User: The target is a molybdopterin dinucleotide-binding domain-containing protein.

Target sequence: MEMLANTVRMVDHDQAKELAFGDNTSLKENLAIGLMNPTDFKKLNLFQDSNIKLTNNFGMVIIKAKQDDNIPLGIINIPLSIWANQITGIENNELIYKNIRVEVEATKAAVLDFEDLLKSIRD

Starting nanobody, numbered sequentially along the chain: QLQLVESGGGLVQAGGSLRLSCTASGSTIWMGWFRQGPGKEREFVASITVGGGSPYYADSVKGRFTISRDNAKNTLYLQMNSLKSEDTAVYYCAAISKGPSGTQSLHWGKGTRVTVSS

Structure prediction before any mutation:
């Protein structure tokens, strides 16, 4: 299913929890998430704790899907993070981080831990 | 090649403060600090996503350390207050660059040593 991804600052609902967690599991639980309308969540046949794979011409990432009534249809909001950056791009020497086209599908594949994601990005 | 240059390390007494800096030679999309203490594995300290993401901190430093970035200078800062002997480590700057094709590269600085005496 094609969606538009926005990488956003998720200040209003989980900021204190994001700042309180201090290990690789806490980073993943707070940042490797995508918020979507319940209608789109149902359309993908998702259930509690379902993972989704986002793919575009810039890359691929696996994150956890979460429902949020405030998210418009066809939109997925993703906290700015190393996970979200996997599907961001560069156009005209500028980072593209809003209205990013992504193909979204349900997956049973695991979300990479913070360290494993870092290791997948080699220098 | 993107290069990261850390500075600001040194010897400080417990309860004191230090400010670390890390200057990147080019554009980054993510920057962070890691540290490695004597006989320990490298551990995450703090990170910031370029473009306005919230800072994120390890529990062990929350409330004592503040990460920030000067976008114009491509410089990452770590303000370390209320330092403890447990904070003694080599501190490494890390950054992710993204090329025109979307390819990402992870870069590490050489580190700056922080020693906290009791």
């Amino acid at each position: 299913m094609e969606m538009l991804a926005n990488t956003v600052r998720m200040v209003d609902h989980d900021q204190a929890k994001e700042l309180a967690f201090g290990d690789n599991t806490s980073l993943k639980e707070n940042l490797a998430i995508g918020l979507m309308n319940p209608t789109d969540f149902k359309k993908l046949n998702l259930f509690q704790d379902s993972n989704i794979k986002l793919t575009n011409n810039f890359g691929m990432v696996i994150i956890k899907a979460k429902q949020d009534d405030n998210i418009p249809l066809g939109i997925i909001n993703i906290p700015l993070s190393i996970w979200a950056n996997q599907i961001t791009g560069i156009e005209n020497n500028e980072l593209i981080y809003k209205n990013i086209r992504v193909e979204v599908e349900a997956t049973k594949a695991a979300v990479l831990d913070f360290e494993d994601l870092l290791k997948s990005i080699r220098d | 090649q993107l290069q990261l240059v850390e500075s600001g390390g040194g010897l400080v007494q417990a309860g004191g403060s230090l400010r670390l800096s890390c200057t990147a030679s080019g554009s980054t999309i993510w920057m962070g600090w890691f540290r490695q203490g004597p006989g320990k594995e490298r551990e995450f300290v703090a990170s910031i996503t370029v473009g306005g993401g919230s800072p994120y901190y390890a529990d062990s430093v929350k409330g004592r350390f503040t990460i920030s970035r000067d976008n114009a200078k491509n410089t990452l800062y770590l303000q370390m207050n209320s330092l403890k002997s447990e904070d003694t480590a080599v501190y490494y700057c890390a950054a992710i660059s993204k090329g025109p094709s979307g390819t990402q590269s992870l870069h590490w600085g050489k580190g700056t040593r922080v020693t906290v005496s009791s």

Every structure and binding outcome here is a computed prediction, not a measurement.

Phenylalanine in place of the binder's Tyr56 and methionine in place of Lys98: keep or toss, binding-wise?

Advisor: Toss; predicted binding worsens. In the starting binder, Tyr56 rests against target Leu27, and Lys98 hydrogen-bonds to the backbone of target Asn85 and Thr88. The variant has no reliable pose to inspect. Both mutations remove a hydrogen-bond donor, and either could be responsible.

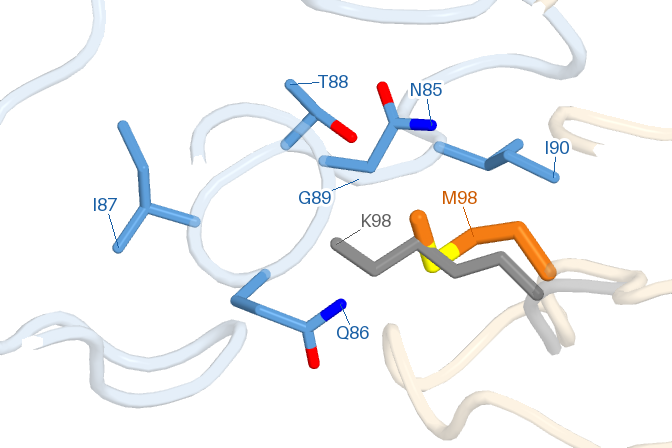
Methionine in place of Lys98 near target Asn85 and Thr88, with the old side chain gray, the new one orange and target residues blue. In every panel, a dashed line is a polar contact in that particular model; the text goes by what most predictions agree on, which may be fewer bonds.

User: Can I order tyrosine in place of Ser27 and alanine in place of Gly51 without worrying about losing binding?

Advisor: Yes, binding is expected to improve, and this variant becomes the current lead. Ser27 has no steady partner, whereas tyrosine grazes target Leu95. Alanine, like glycine, only brushes target Leu80, and binder Thr49 loses its contact there. These contacts do not explain the gain.

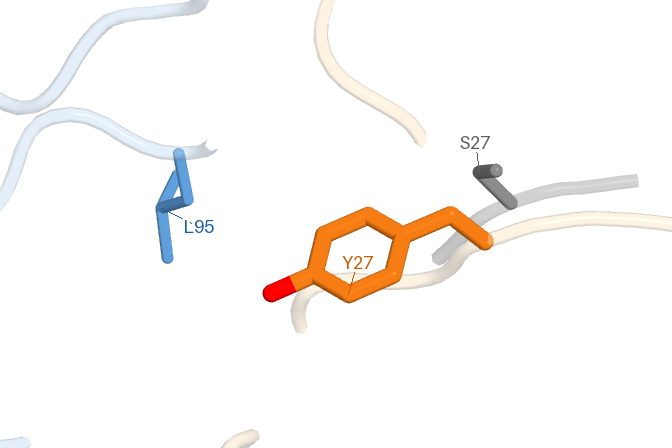
Tyrosine in place of Ser27, with target Leu95.

User: Does tyrosine in place of Ala51, with glycine in place of Leu106, sacrifice binding strength?

Advisor: Yes, predicted strength falls sharply. In the current lead, Ala51 brushes target Leu80, and Leu106 shares a backbone hydrogen bond with target Arg122. The variant cannot be placed with confidence. Tyrosine may be too bulky, or glycine may loosen the backbone that makes that bond.

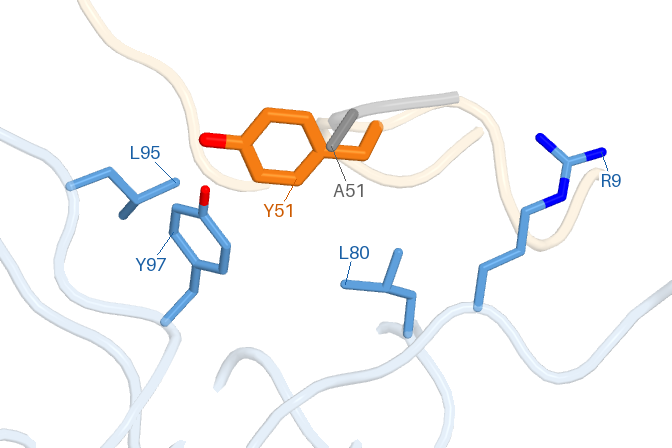
Tyrosine in place of Ala51, with target Leu80, Leu95 and Tyr97.

User: Leucine in place of Lys98 and tyrosine in place of Pro100: keep or toss?

Advisor: Toss; modelled binding is far worse, with no dependable pose. Lys98 hydrogen-bonds to the backbone of target Asn85, Gln86 and Thr88, and to the Thr88 side chain, while Pro100 skims target Phe58 and Ile90. Leucine, like methionine, cannot supply lysine's bonds, which is a plausible cause, though tyrosine may contribute.

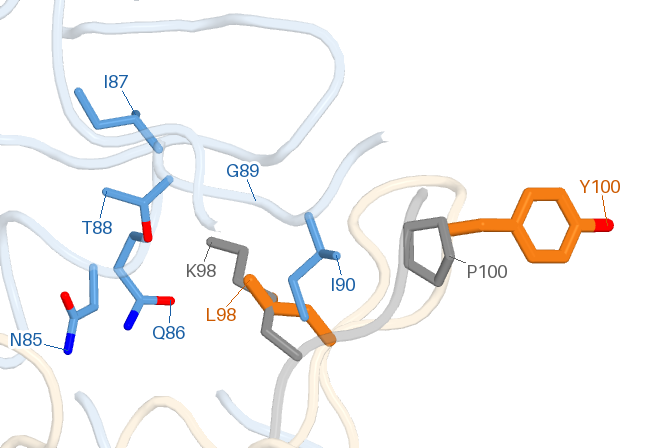
Leucine in place of Lys98 and tyrosine in place of Pro100, with target Asn85 through Ile90.

User: Can I safely order serine in place of Tyr27 and valine in place of Trp30?

Advisor: No, binding is predicted to drop steeply. Tyr27 only grazes target Leu95, but Trp30 lies against the target's helical Phe114 and Leu118. No convincing complex emerges. Valine is probably too short to cover that hydrophobic patch, although its effect cannot be separated from serine's.

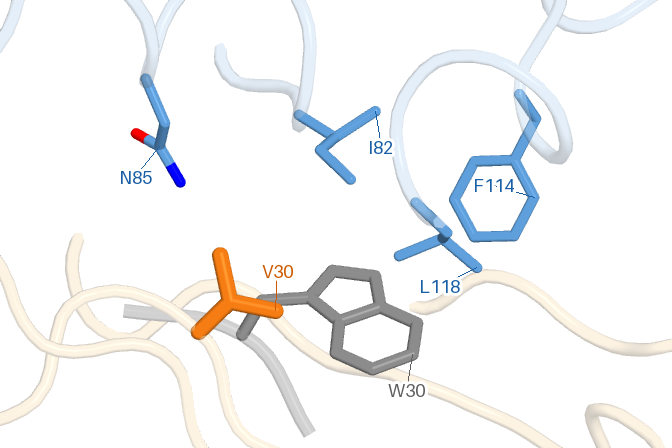
Valine in place of Trp30, with target Ile82, Phe114 and Leu118.

User: Does histidine in place of Gln104 sacrifice binding strength?

Advisor: Yes, this single mutation costs a great deal of predicted strength. Gln104 hydrogen-bonds to target Gln86 and leans on target Ile121. The variant's pose is uncertain, but a rigid ring may be unable to make both contacts as flexible glutamine does.

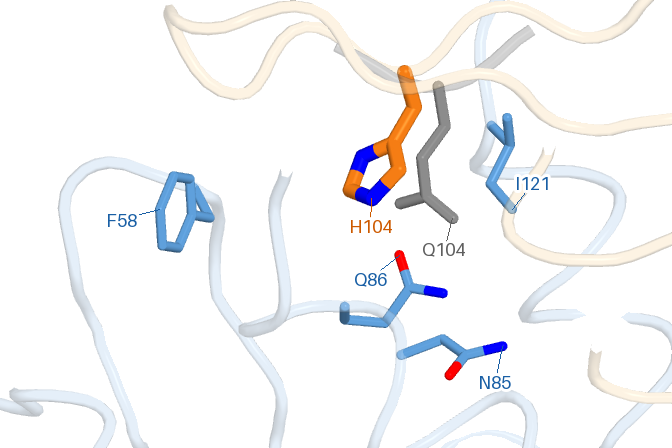
Histidine in place of Gln104, with target Gln86 and Ile121.

User: Proline in place of Ile29 and glutamine in place of Leu106: keep or toss?

Advisor: Toss; computed binding worsens greatly, and the pose is unresolved. Ile29 touches target Asn85 and Leu95 and hydrogen-bonds to Asn85 through its backbone, while the Leu106 backbone bonds to target Arg122. Proline restricts the backbone and lacks an amide hydrogen, so it may disrupt the Asn85 bond. Making position 106 polar could also hurt.

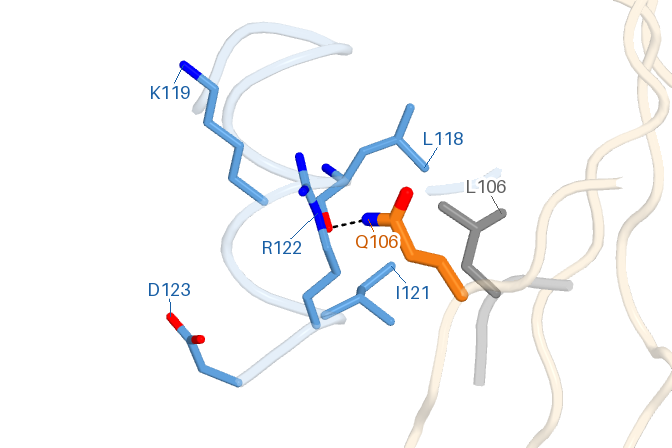
Glutamine in place of Leu106, with target Leu118, Ile121 and Arg122.

User: Can I order leucine in place of Ile96 without losing binding?

Advisor: No, a large drop is expected. Ile96 nestles against target Ile82 and Ile121, and the leucine variant has no trustworthy pose. The two side chains share size and hydrophobicity but branch differently, which suggests that shape matters here.

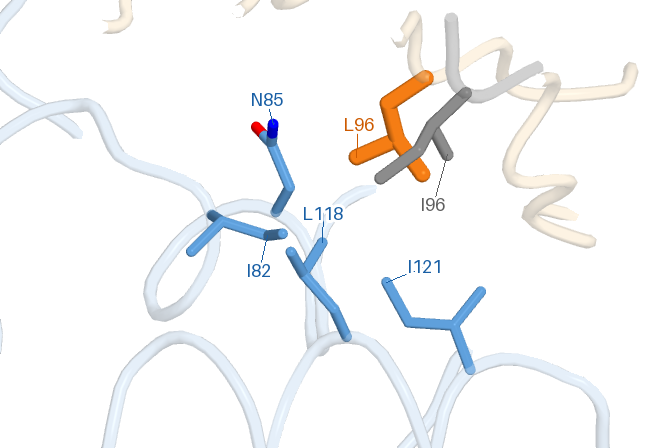
Leucine in place of Ile96, with target Ile82 and Ile121.

User: Does threonine in place of Pro55 sacrifice binding strength?

Advisor: No, predicted strength improves, making this the current lead. Proline grazes target Leu19, and threonine has no steady partner. The gains lie nearby: binder Thr49 and Ser54 settle against target Leu80, and binder Tyr56 hydrogen-bonds to its backbone, although binder Trp30 loses target Leu118. Removing proline's constraint may let the neighbouring residues fit better.

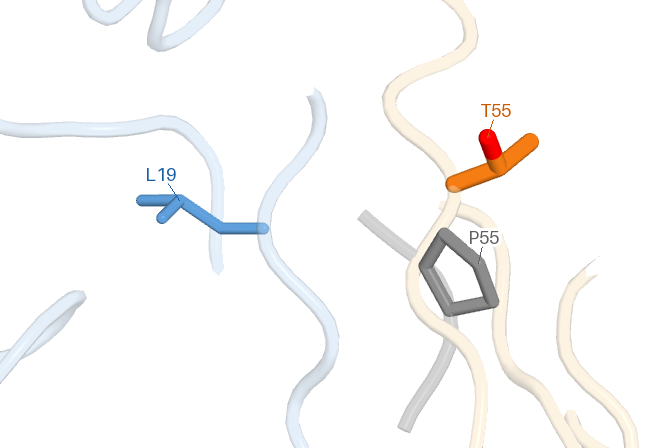
Threonine in place of Pro55, with target Leu19.

User: Leucine in place of Ile29 and glycine in place of Ser54: keep or toss?

Advisor: Toss; predicted binding worsens. Leucine meets target Leu95 but gives up isoleucine's packing and backbone hydrogen bond with target Asn85. Glycine only skims target Leu80, where serine sits snugly. Either loss could matter.

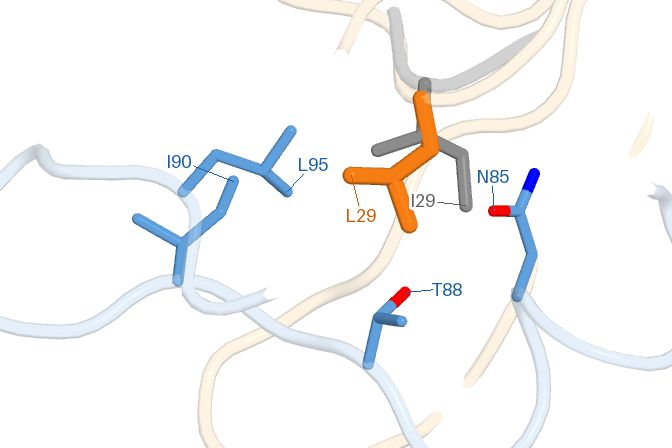
Leucine in place of Ile29, with target Asn85 and Leu95.

User: Can I order phenylalanine in place of Tyr27 and tryptophan in place of Ser54 without worrying about binding?

Advisor: No, binding is expected to drop. Phenylalanine keeps target Ile90 and adds Asn93. Tryptophan keeps target Leu80 and adds Arg9, Met10, Lys17 and Phe21. However, binder Phe34, Thr49 and Leu106 lose target Phe114, Leu80 and Ile121 respectively, and binder Asp59 approaches the likewise negative target Asp23. The added bulk may shift the binder off its existing contacts.

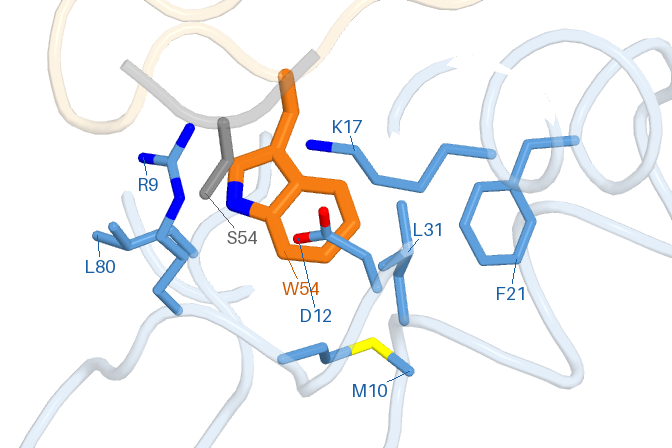
Tryptophan in place of Ser54, with target Arg9, Met10, Lys17, Phe21 and Leu80.

User: Does leucine in place of Ala51, with tyrosine in place of Ser54, sacrifice strength?

Advisor: Yes, modelled strength falls. Ala51 rests on target Tyr97 in the current lead, and leucine also reaches target Leu95. Position 54 trades target Leu80 for Leu31, while binder Thr49 loses target Ser81. The larger side chains may unseat this loop.

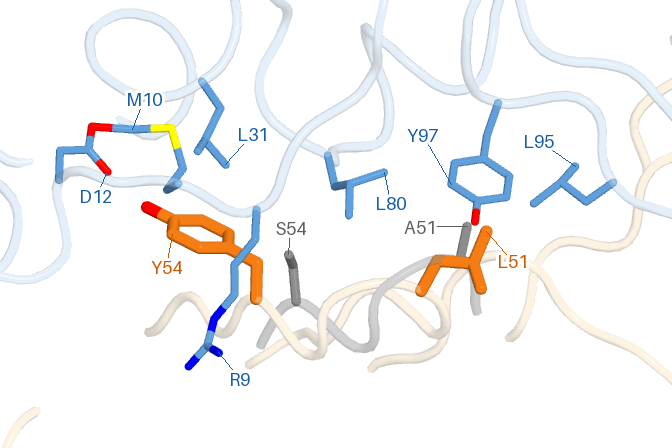
Tyrosine in place of Ser54 and leucine in place of Ala51, with target Leu31, Leu80, Leu95 and Tyr97.

User: Arginine in place of Ala51 and serine in place of Pro100: keep or toss?

Advisor: Toss; computed binding worsens. Arginine keeps target Tyr97 and adds Leu95, but binder Ser54 loses target Leu80. Serine, like proline, lightly touches target Phe58 and Ile90. Crowding at position 51 or extra flexibility at 100 could account for the decline.

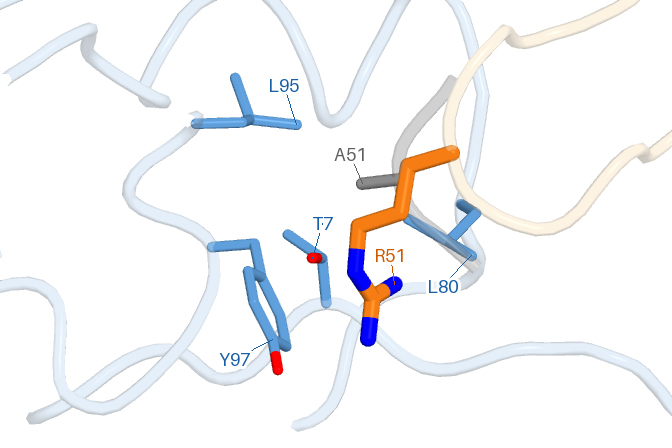
Arginine in place of Ala51, with target Leu80, Leu95 and Tyr97.

User: Can I order alanine in place of Pro100 and glutamate in place of Leu106 without losing binding?

Advisor: No, predicted binding is far weaker, with no credible pose. Pro100 makes only glancing contacts, whereas Leu106 lies against target Leu118 and Ile121 and keeps its backbone bond to target Arg122. A charge on that hydrophobic surface is the likelier problem, though this pair does not isolate it.

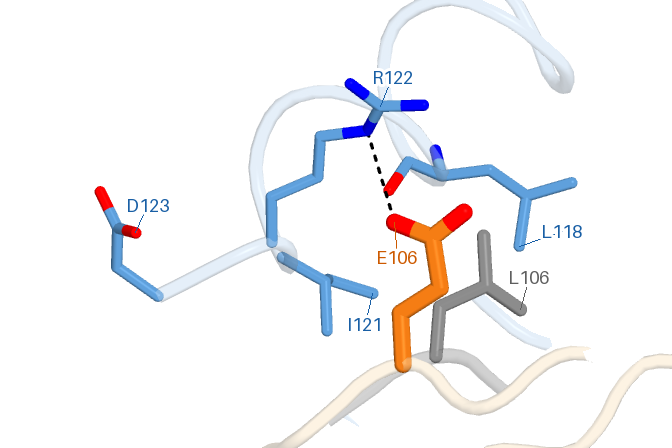
Glutamate in place of Leu106, with target Leu118, Ile121 and Arg122.

User: Does valine in place of Tyr27 sacrifice binding strength?

Advisor: No, predicted strength is about the same, and the current lead keeps tyrosine. Both side chains rest on target Ile90. With valine, binder Ile29 also reaches target Ile90 and binder Val50 meets target Leu95, perhaps compensating for the missing ring.

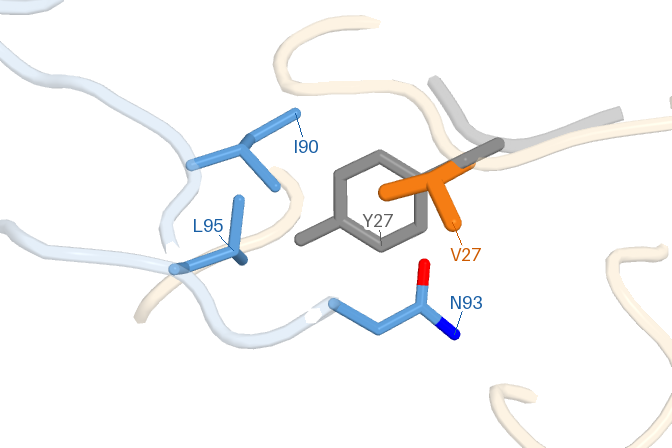
Valine in place of Tyr27, with target Ile90, Asn93 and Leu95.

User: Asparagine in place of Ile29 and threonine in place of Gly99: keep or toss?

Advisor: Keep; predicted binding improves, and this becomes the current lead. Asparagine preserves the packing and backbone bond with target Asn85. Threonine brushes target Ile90, where glycine has no steady contact. Binder Pro100 now sits against that isoleucine, and binder Trp30 regains target Leu118. The loops may be seated better, but neither mutation can take sole credit.

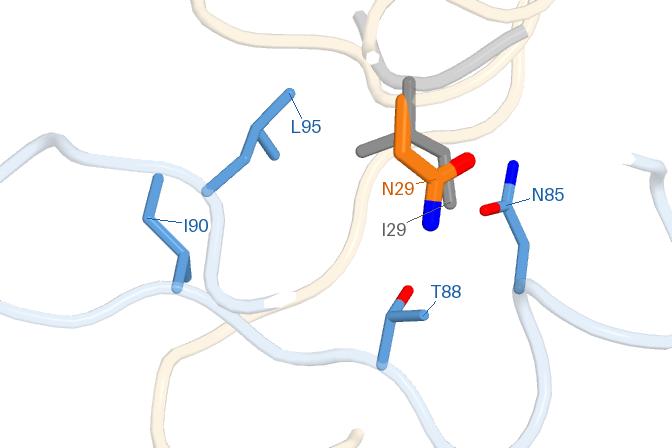
Asparagine in place of Ile29, with target Asn85, Thr88 and Ile90.

User: Can I safely order leucine in place of Ala51 and glycine in place of Ser54?

Advisor: No, binding is expected to fall sharply. Leucine adds target Leu95 to alanine's contact with target Tyr97. Ser54 now only grazes target Arg9 and Leu80, and glycine retains just the latter. Binder Pro100 loses target Ile90. These modest changes do not explain so large a drop.

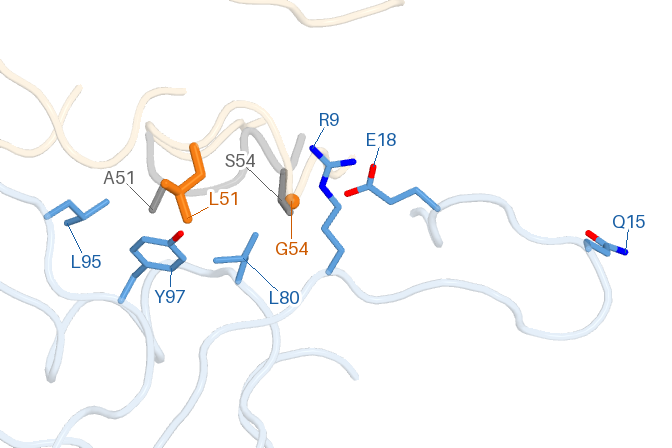
Leucine in place of Ala51 and glycine in place of Ser54, with target Arg9, Leu80, Leu95 and Tyr97.

User: Does isoleucine in place of Asn29 sacrifice binding strength?

Advisor: Yes, predicted strength drops, so asparagine stays. Both residues make the same contacts with target Asn85, but with isoleucine, binder Pro100 loses target Ile90. Because binder Thr99 is unchanged, this variant shows that asparagine itself contributes, possibly by helping the neighbouring loop settle.

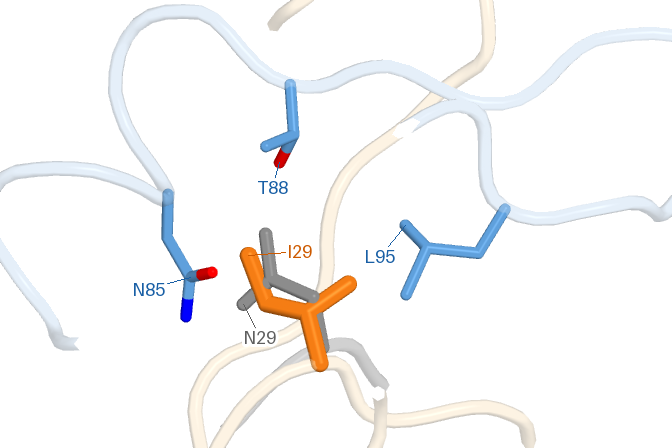
Isoleucine in place of Asn29, with target Asn85, Thr88 and Leu95.

User: Which design is best overall, and what does this target want from a binder?

Advisor: The best carries Tyr27, Asn29, Ala51, Thr55 and Thr99. Its predicted binding is far better than the starting design's, and its modelled interface is moderately confident.

Final sequence: QLQLVESGGGLVQAGGSLRLSCTASGYTNWMGWFRQGPGKEREFVASITVAGGSTYYADSVKGRFTISRDNAKNTLYLQMNSLKSEDTAVYYCAAISKTPSGTQSLHWGKGTRVTVSS

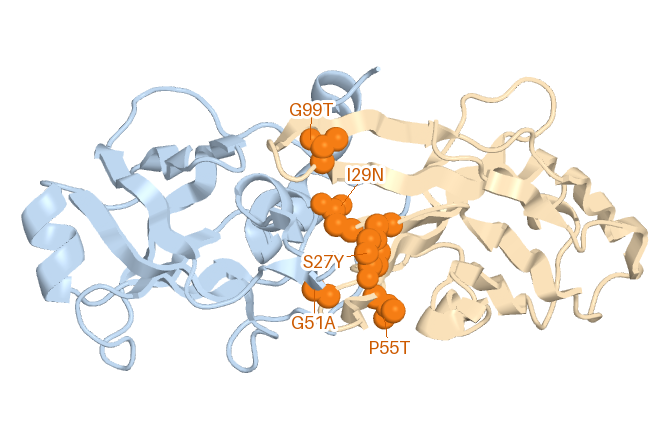
The final complex, with the target pale blue, the binder pale orange and side chains that differ from the start as orange spheres.

The predictions favor hydrophobic cover for the target's helical Ile82, Phe114, Leu118 and Ile121, supplied by binder Trp30, Phe34, Phe44, Ile96 and Leu106. Beside that patch they favor polar partners: binder Lys98 bonds to the backbone of target Phe58, Asn85, Gln86 and Thr88, binder Gln104 to target Gln86, and the backbone of binder Asn29 to target Asn85.

Around target Leu80 and Tyr97, they favor a binder loop with small Ala51 and Ser54, threonine at 55, and Tyr56 bonding to the target backbone. Near target Ile90, binder Pro100 adds packing, and position 27 accepts tyrosine or valine.

Single mutations argue against leucine at binder position 96, histidine at 104, proline at 55 and isoleucine at 29. Paired mutations, with less certainty, argue against shrinking Trp30, making Lys98 nonpolar, putting glycine or a polar residue at 106, adding bulk at 51 or 54, or putting glycine at 54. The predictions favor preserving the existing fit over adding contacts at its expense.